The target is a DUF3783 domain-containing protein from Lachnospiraceae.

Target sequence: MKETVLVFNLTDKAMKLKLEQTLFPYHVRLKKVLLSDYNKTLGTILGLSEEEDSKPEPYAGGELDSPMLIFAGIADNKLNLMLQGLRNAKVTIAHKAILTPTNIGWTPLACFEELNREHEALHQNK

Starting minibinder: MVFRLEGLTIRVERRRGYYEVTIYNERGRELRYFRWRSRRPGERVYRFRAPNGVEVVVRFRRGRDPVLIIRPSDDDYYFRLAPLPQ

The two are predicted to dock like this:
Amino acid sequence: MKETVLVFNLTDKAMKLKLEQTLFPYHVRLKKVLLSDYNKTLGTILGLSEEEDSKPEPYAGGELDSPMLIFAGIADNKLNLMLQGLRNAKVTIAHKAILTPTNIGWTPLACFEELNREHEALHQNK
Amino acid sequence: MVFRLEGLTIRVERRRGYYEVTIYNERGRELRYFRWRSRRPGERVYRFRAPNGVEVVVRFRRGRDPVLIIRPSDDDYYFRLAPLPQ
Repeated sequence: MKETVLVFNLTDKAMKLKLEQTLFPYHVRLKKVLLSDYNKTLGTILGLSEEEDSKPEPYAGGELDSPMLIFAGIADNKLNLMLQGLRNAKVTIAHKAILTPTNIGWTPLACFEELNREHEALHQNK
Repeated sequence: MVFRLEGLTIRVERRRGYYEVTIYNERGRELRYFRWRSRRPGERVYRFRAPNGVEVVVRFRRGRDPVLIIRPSDDDYYFRLAPLPQ
């Protein structure tokens, strides 16, 4: 599979530039996911599986509450360097995940909600 | 399953009746070991902060895939690394 970083809901121009500049040397595809594609699974967005297209209408729901990154098909050693680079460049996107067999079948919103649940649990100390 | 991120090696194995997690530093020295019986009701959260400052959090819930979260020492990044091996 092609090494890819899916980018969701990143509208801050300065942060977008930092992300792109930081990741450029690693030769990974940066794919900005259009809101209209949120009716698809992560696997379909990545071109890894065909999704039944019985509902041709674009996604009409709301956007995520914050940016999200999904890392797909990237070996651990390269991913480690990419993550270090993002930290050094102060790219502060809290919702990041690696594509797995479990979440490849999730929509972006389902994935974000799971990440947000863990984020809130860890930061709220409840 | 083995994750090599943030200067750590994190091995997660499913054994008969339990999950086993071992965390090593980059030189291969074991830093932390824990296990969780897969039939145990409720939820169990294990937290370990490695000497390099990276925090590893593993959440187990009965009937659901475990969650691995890696938090770098200088930021609050979350990774949901699921599923873990069957």

All structures and binding outcomes here are predictions drawn from modeled interfaces, not measurements.

The first candidate carries V2->I, in the binder's first strand, and is predicted to be damaging. V2 only grazes target D76, and with isoleucine the binder cannot be placed reliably on the target. So marginal a contact does not explain the result. The starting design remains the incumbent, the best design so far.

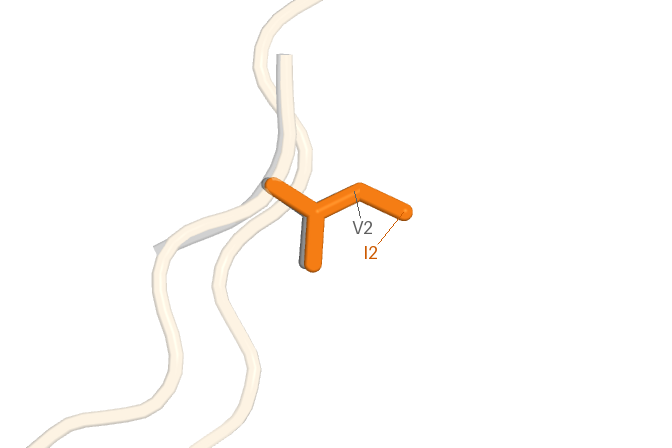
Binder mutation V2->I, with the old side chain gray and the new one orange; target residues, blue in other close-ups, are too distant to appear. In every panel, a dashed line is a polar contact in that particular model; the description keeps to bonds found in a majority of the models.

The pair R59->L + P83->W is predicted to be severely damaging. In the incumbent, R59 on strand 6 lies against target E118 and forms a salt bridge with it, while the loop residue P83 rests on target P101. The candidate has no dependable bound model. Leucine cannot pair with a carboxylate, and tryptophan may be too bulky for the proline's site, so either mutation could be responsible. Neither is kept.

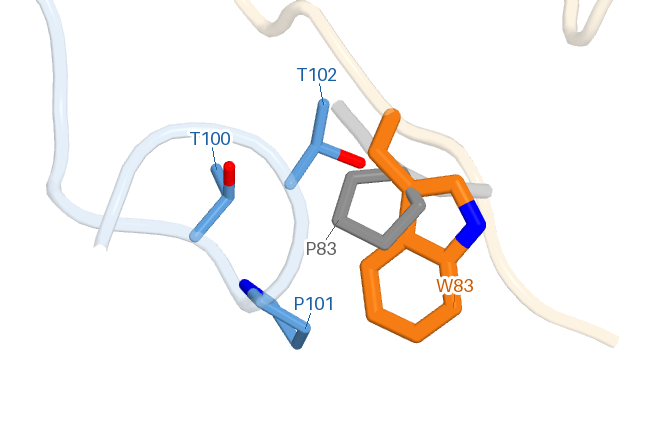
Binder mutation P83->W beside target T100, P101 and T102.

For E6->Q, the prediction is strongly damaging. Binder E6 sits in a loop, where its backbone hydrogen-bonds to target N80 and its side chain forms a salt bridge with target R87. No reliable complex emerges for the mutant, which is discarded. Glutamine has nearly the shape of glutamate but is neutral, which suggests that the negative charge matters here.

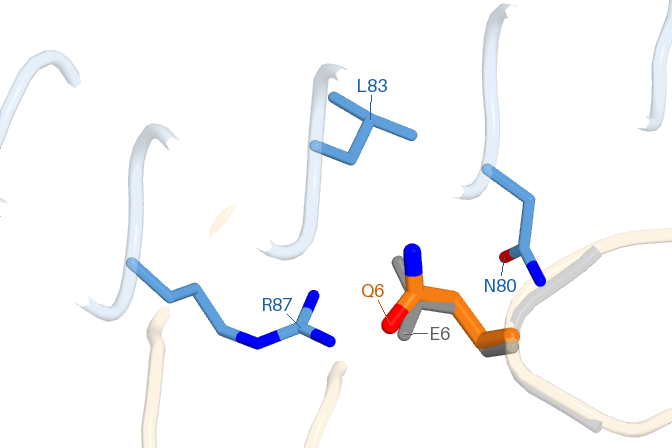
Binder mutation E6->Q, overlaid on the incumbent's pose, with target N80, L83 and R87.

The combination I69->N + A82->Q is predicted to be highly damaging. Binder I69, on strand 7, makes a hydrophobic contact with target L122, whereas the loop residue A82 only brushes target T102. The mutant's binding mode is unresolved. A polar amide facing leucine is a plausible cause, although the two mutations are not separated. The starting design stands.

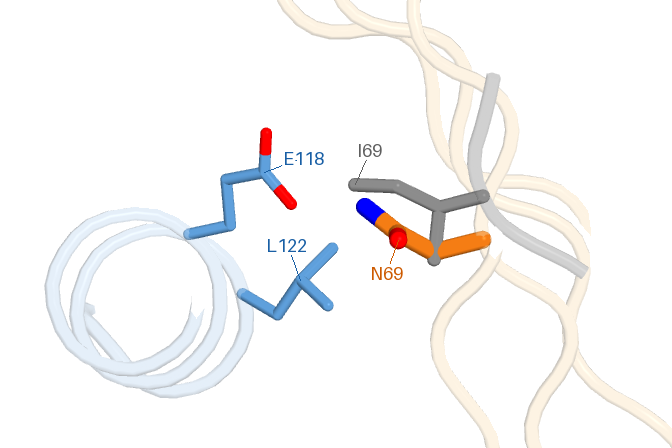
Binder mutation I69->N near target E118 and L122.

On binder strand 8, L81->F is predicted to be advantageous. The leucine scarcely reaches target T100. Phenylalanine settles against target T102, W106 and L115, and its backbone hydrogen-bonds to T100. The larger, flat ring probably fills a partly hydrophobic site that leucine leaves open. This candidate becomes the incumbent.

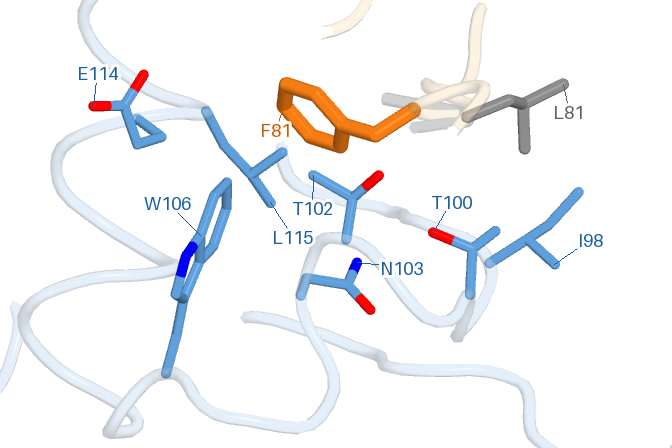
Binder mutation L81->F among target T100, T102, W106 and L115.

Added to the F81 design, P83->E is predicted to be damaging. The proline contacts target P101, while glutamate spreads over target T100, P101 and T102 and hydrogen-bonds to T100. Binder Y77 also gains contact with target H119. However, binder F81 loses its backbone bond to T100, and binder D65 no longer lies against T102. The new contacts may not make up for disturbing their neighbors, and proline is retained.

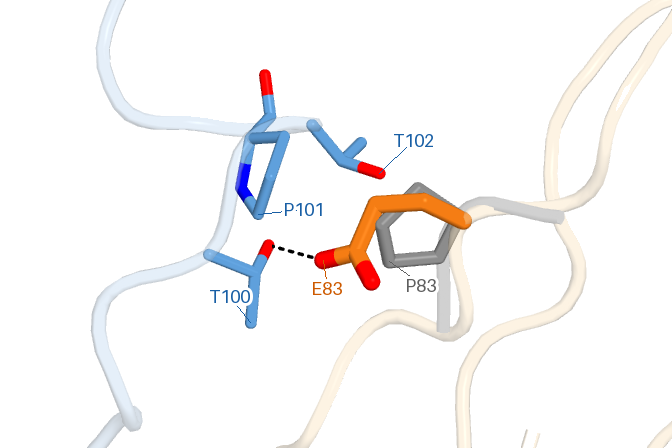
Binder mutation P83->E with target T100, P101 and T102.

The prediction for F79->V, on strand 8, is advantageous. Both residues form main-chain hydrogen bonds with K96 and I98 of the target's strand, and both touch target L115. Valine gives up contact with target E118, and binder R61 loses its salt bridge to that residue. In return, binder Y77 meets target H119 and binder F81 meets target N103. A small, β-branched residue suits a strand and may let its neighbors seat better. V79 joins F81 in the incumbent.

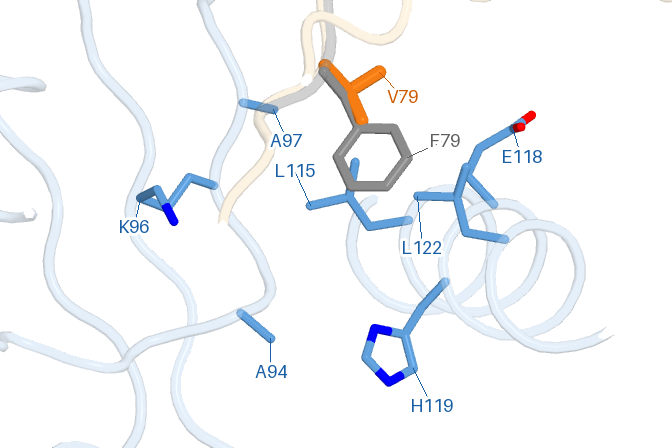
Binder mutation F79->V, with target residues including K96, L115, E118 and H119.

Two loop mutations, P72->A + L84->P, are together predicted to be severely damaging. Binder P72 leans on target R87, which alanine hardly reaches. Binder position 84 has no persistent target contact before or after. Weaker packing at R87 or altered loop geometry, from removing one proline and adding another, could account for the loss. The incumbent is unchanged.

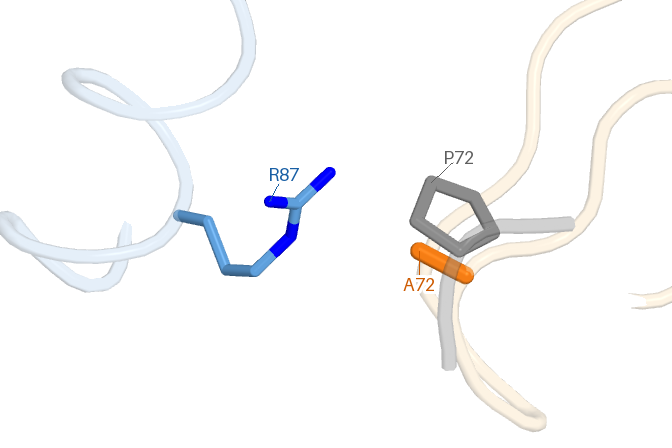
Binder mutation P72->A next to target R87.

The candidate R80->Y + A82->F is predicted to be advantageous. On strand 8, tyrosine preserves the arginine's contact with target I98 but forfeits its salt bridge to target D76. In the adjoining loop, F82 skims target T100 and T102, little more than alanine does. Elsewhere, binder F81 trades target N103 for E118, and binder L5 leaves target D76. An aromatic ring may suit the nonpolar I98, but the contacts offer no clear explanation and neither mutation can be credited alone. Both are carried forward.

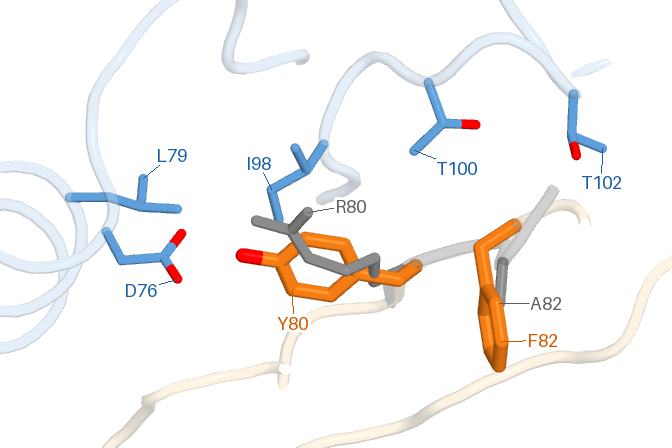
Binder mutations R80->Y + A82->F with target D76, L79, I98, T100 and T102.

In this background, E6->Y is predicted to be strongly damaging. The backbone bond to target N80 survives, but the salt bridge to target R87 does not. Binder Y77 also loses its backbone bond to target K96, and binder Y78 its packing against target I98. New contacts from binder L5 to target N80 and from binder R61 to target E118 apparently do not compensate. As with glutamine, the result points to a need for the charge, and E6 stays.

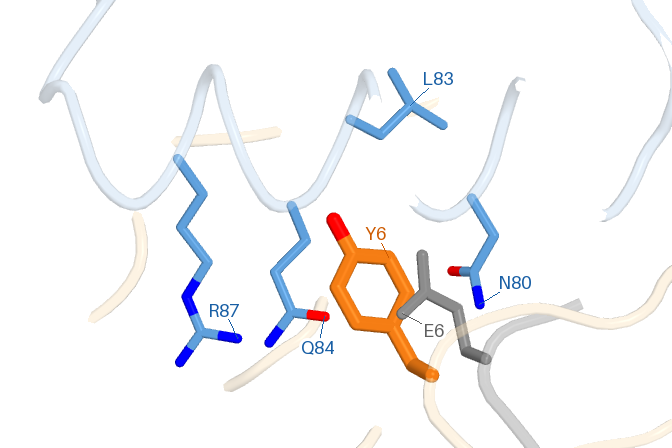
Binder mutation E6->Y facing target N80, L83, Q84 and R87.

With P72->A + P83->A, the predicted effect is highly damaging. Here A72 keeps contact with target R87, while A83 exchanges the packing against target P101 for a backbone bond to target T102. The hydrogen bonds from binder E6 to target N80 and from binder D65 to T102 disappear, and binder R61 switches from target E114 to E118. Binder D74 and Y77 gain contacts with target H123 and A94, respectively. The prolines may hold their loops in useful shapes, though their separate contributions here are unknown. Both are retained.

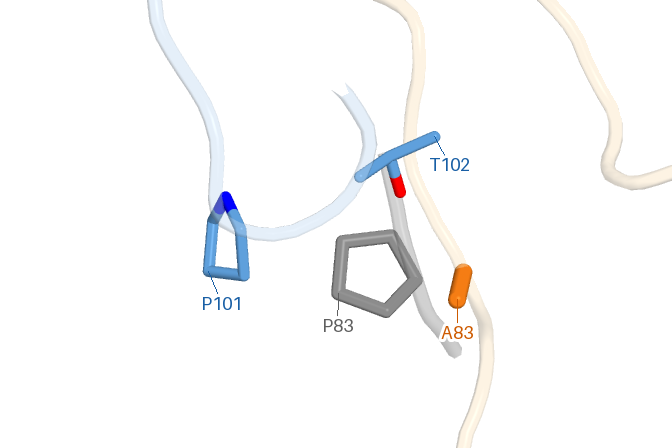
Binder mutation P83->A beside target P101 and T102.

The pairing E6->Y + L84->P is predicted to be severely damaging. Y6 keeps the backbone bond to target N80 and touches target L83, and P84 reaches target P101. The binder shifts, bringing its R4 against target D76 and its L5 against target L79 and L83. The salt bridge from position 6 to target R87 is gone, as are those from the binder's own D76 to target R87 and K96. Since E6->Y is very damaging alone, L84->P need not be at fault, but it provides no rescue. The candidate is dropped.

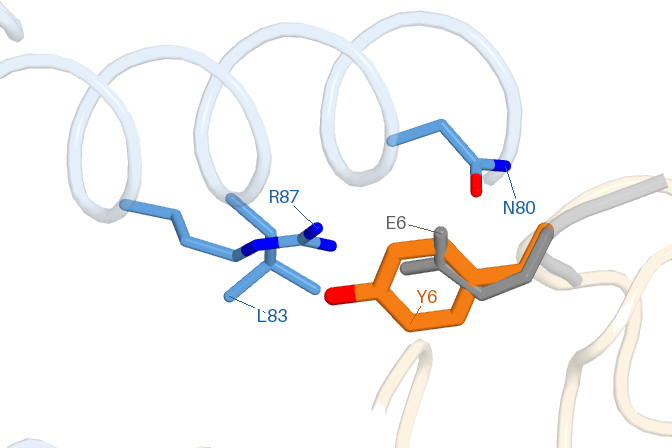
Binder mutation E6->Y with target N80, L83 and R87.

On binder strand 5, R44->Y is predicted to be tolerated, with essentially no change. Neither side chain makes lasting contact with the target, consistent with a position outside the interface. The incumbent keeps R44.

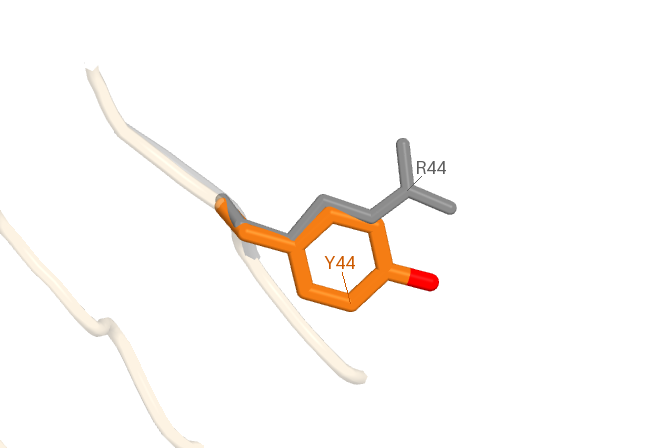
Binder mutation R44->Y, with no target residue near enough to draw.

The prediction for I23->V is neutral. This residue on binder strand 3 does not engage the target in either form, and the fold presumably absorbs the loss of a methyl group. The mutation is not adopted.

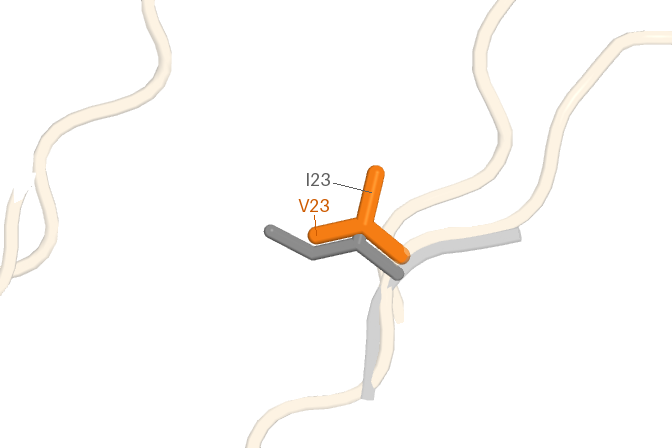
Binder mutation I23->V, with no target residue in range.

The loop mutation F82->W is predicted to be strongly damaging. Binder F82 has only glancing contact with target T100 and T102, and W82 forms a backbone hydrogen bond to T102. These contacts do not explain the drop, although the larger indole may be hard to accommodate beside binder F81. F82 remains.

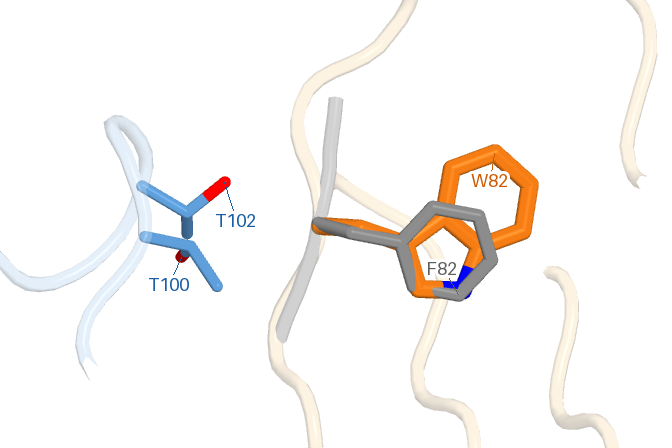
Binder mutation F82->W near target T100 and T102.

D65->A is predicted to be tolerated, leaving the candidate about level with the incumbent. The binder's loop aspartate touches and hydrogen-bonds to target T102, whereas alanine lies against target W106. Binder F82 gains a backbone bond to T102, and binder L5 meets target D76 and N80. Contacts from binder R4, F81 and P83 to target N80, E118 and P101, respectively, are lost. Gains and losses appear to balance, and D65 is kept.

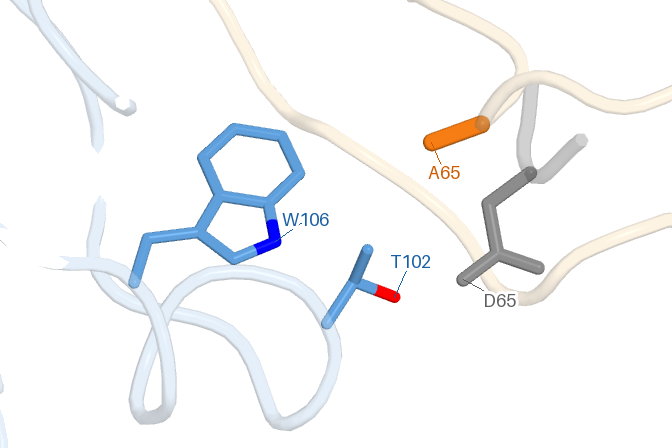
Binder mutation D65->A with target T102 and W106.

For R47->M, on binder strand 5, no appreciable change is predicted. Arginine lies at the fringe of target A121 and L122, and methionine makes no consistent contact, so this peripheral interaction seems dispensable. The incumbent stands.

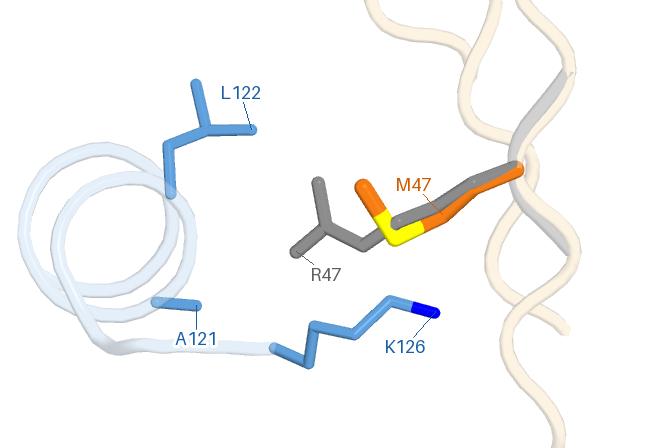
Binder mutation R47->M near target A121, L122 and K126.

The best design overall carries F79->V + R80->Y + L81->F + A82->F. It is predicted to bind far better than the starting design, and its interface is modeled with confidence.

Final minibinder: MVFRLEGLTIRVERRRGYYEVTIYNERGRELRYFRWRSRRPGERVYRFRAPNGVEVVVRFRRGRDPVLIIRPSDDDYYVYFFPLPQ

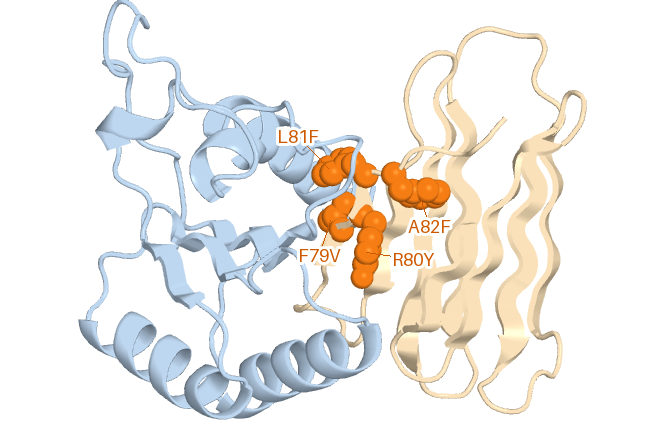
The final complex, with the target pale blue, the binder pale orange and side chains that differ from the start as orange spheres.

The predictions favor a binder whose strand 8 pairs, backbone to backbone, with target K96 and I98. Along that strand they prefer a compact valine at 79 against target L115 and an aromatic ring at 81 against target T102, W106, E114, L115 and E118. Binder Y80, over target I98, and F82 are favored as a pair. Binder Y77 and Y78 extend the modeled interface to target H119, L122, N80 and L83, and binder V67 and I69 supply aliphatic packing along the helix bearing target E118 and L122, though none of these is varied alone.

Around this core, the models favor complementary charges: acidic binder E6 and D76 toward target R87, with D76 also reaching target K96, and basic binder R59, R61 and R64 toward target E118 and E114. The evidence is most direct for E6. The predictions argue against neutral replacements at binder position 6, tryptophan at 82, glutamate at 83 and isoleucine at 2. Paired mutations also suggest keeping binder R59, I69, P72 and P83, while positions 23, 44, 47 and 65 accept the substitutions tried without predicted gain.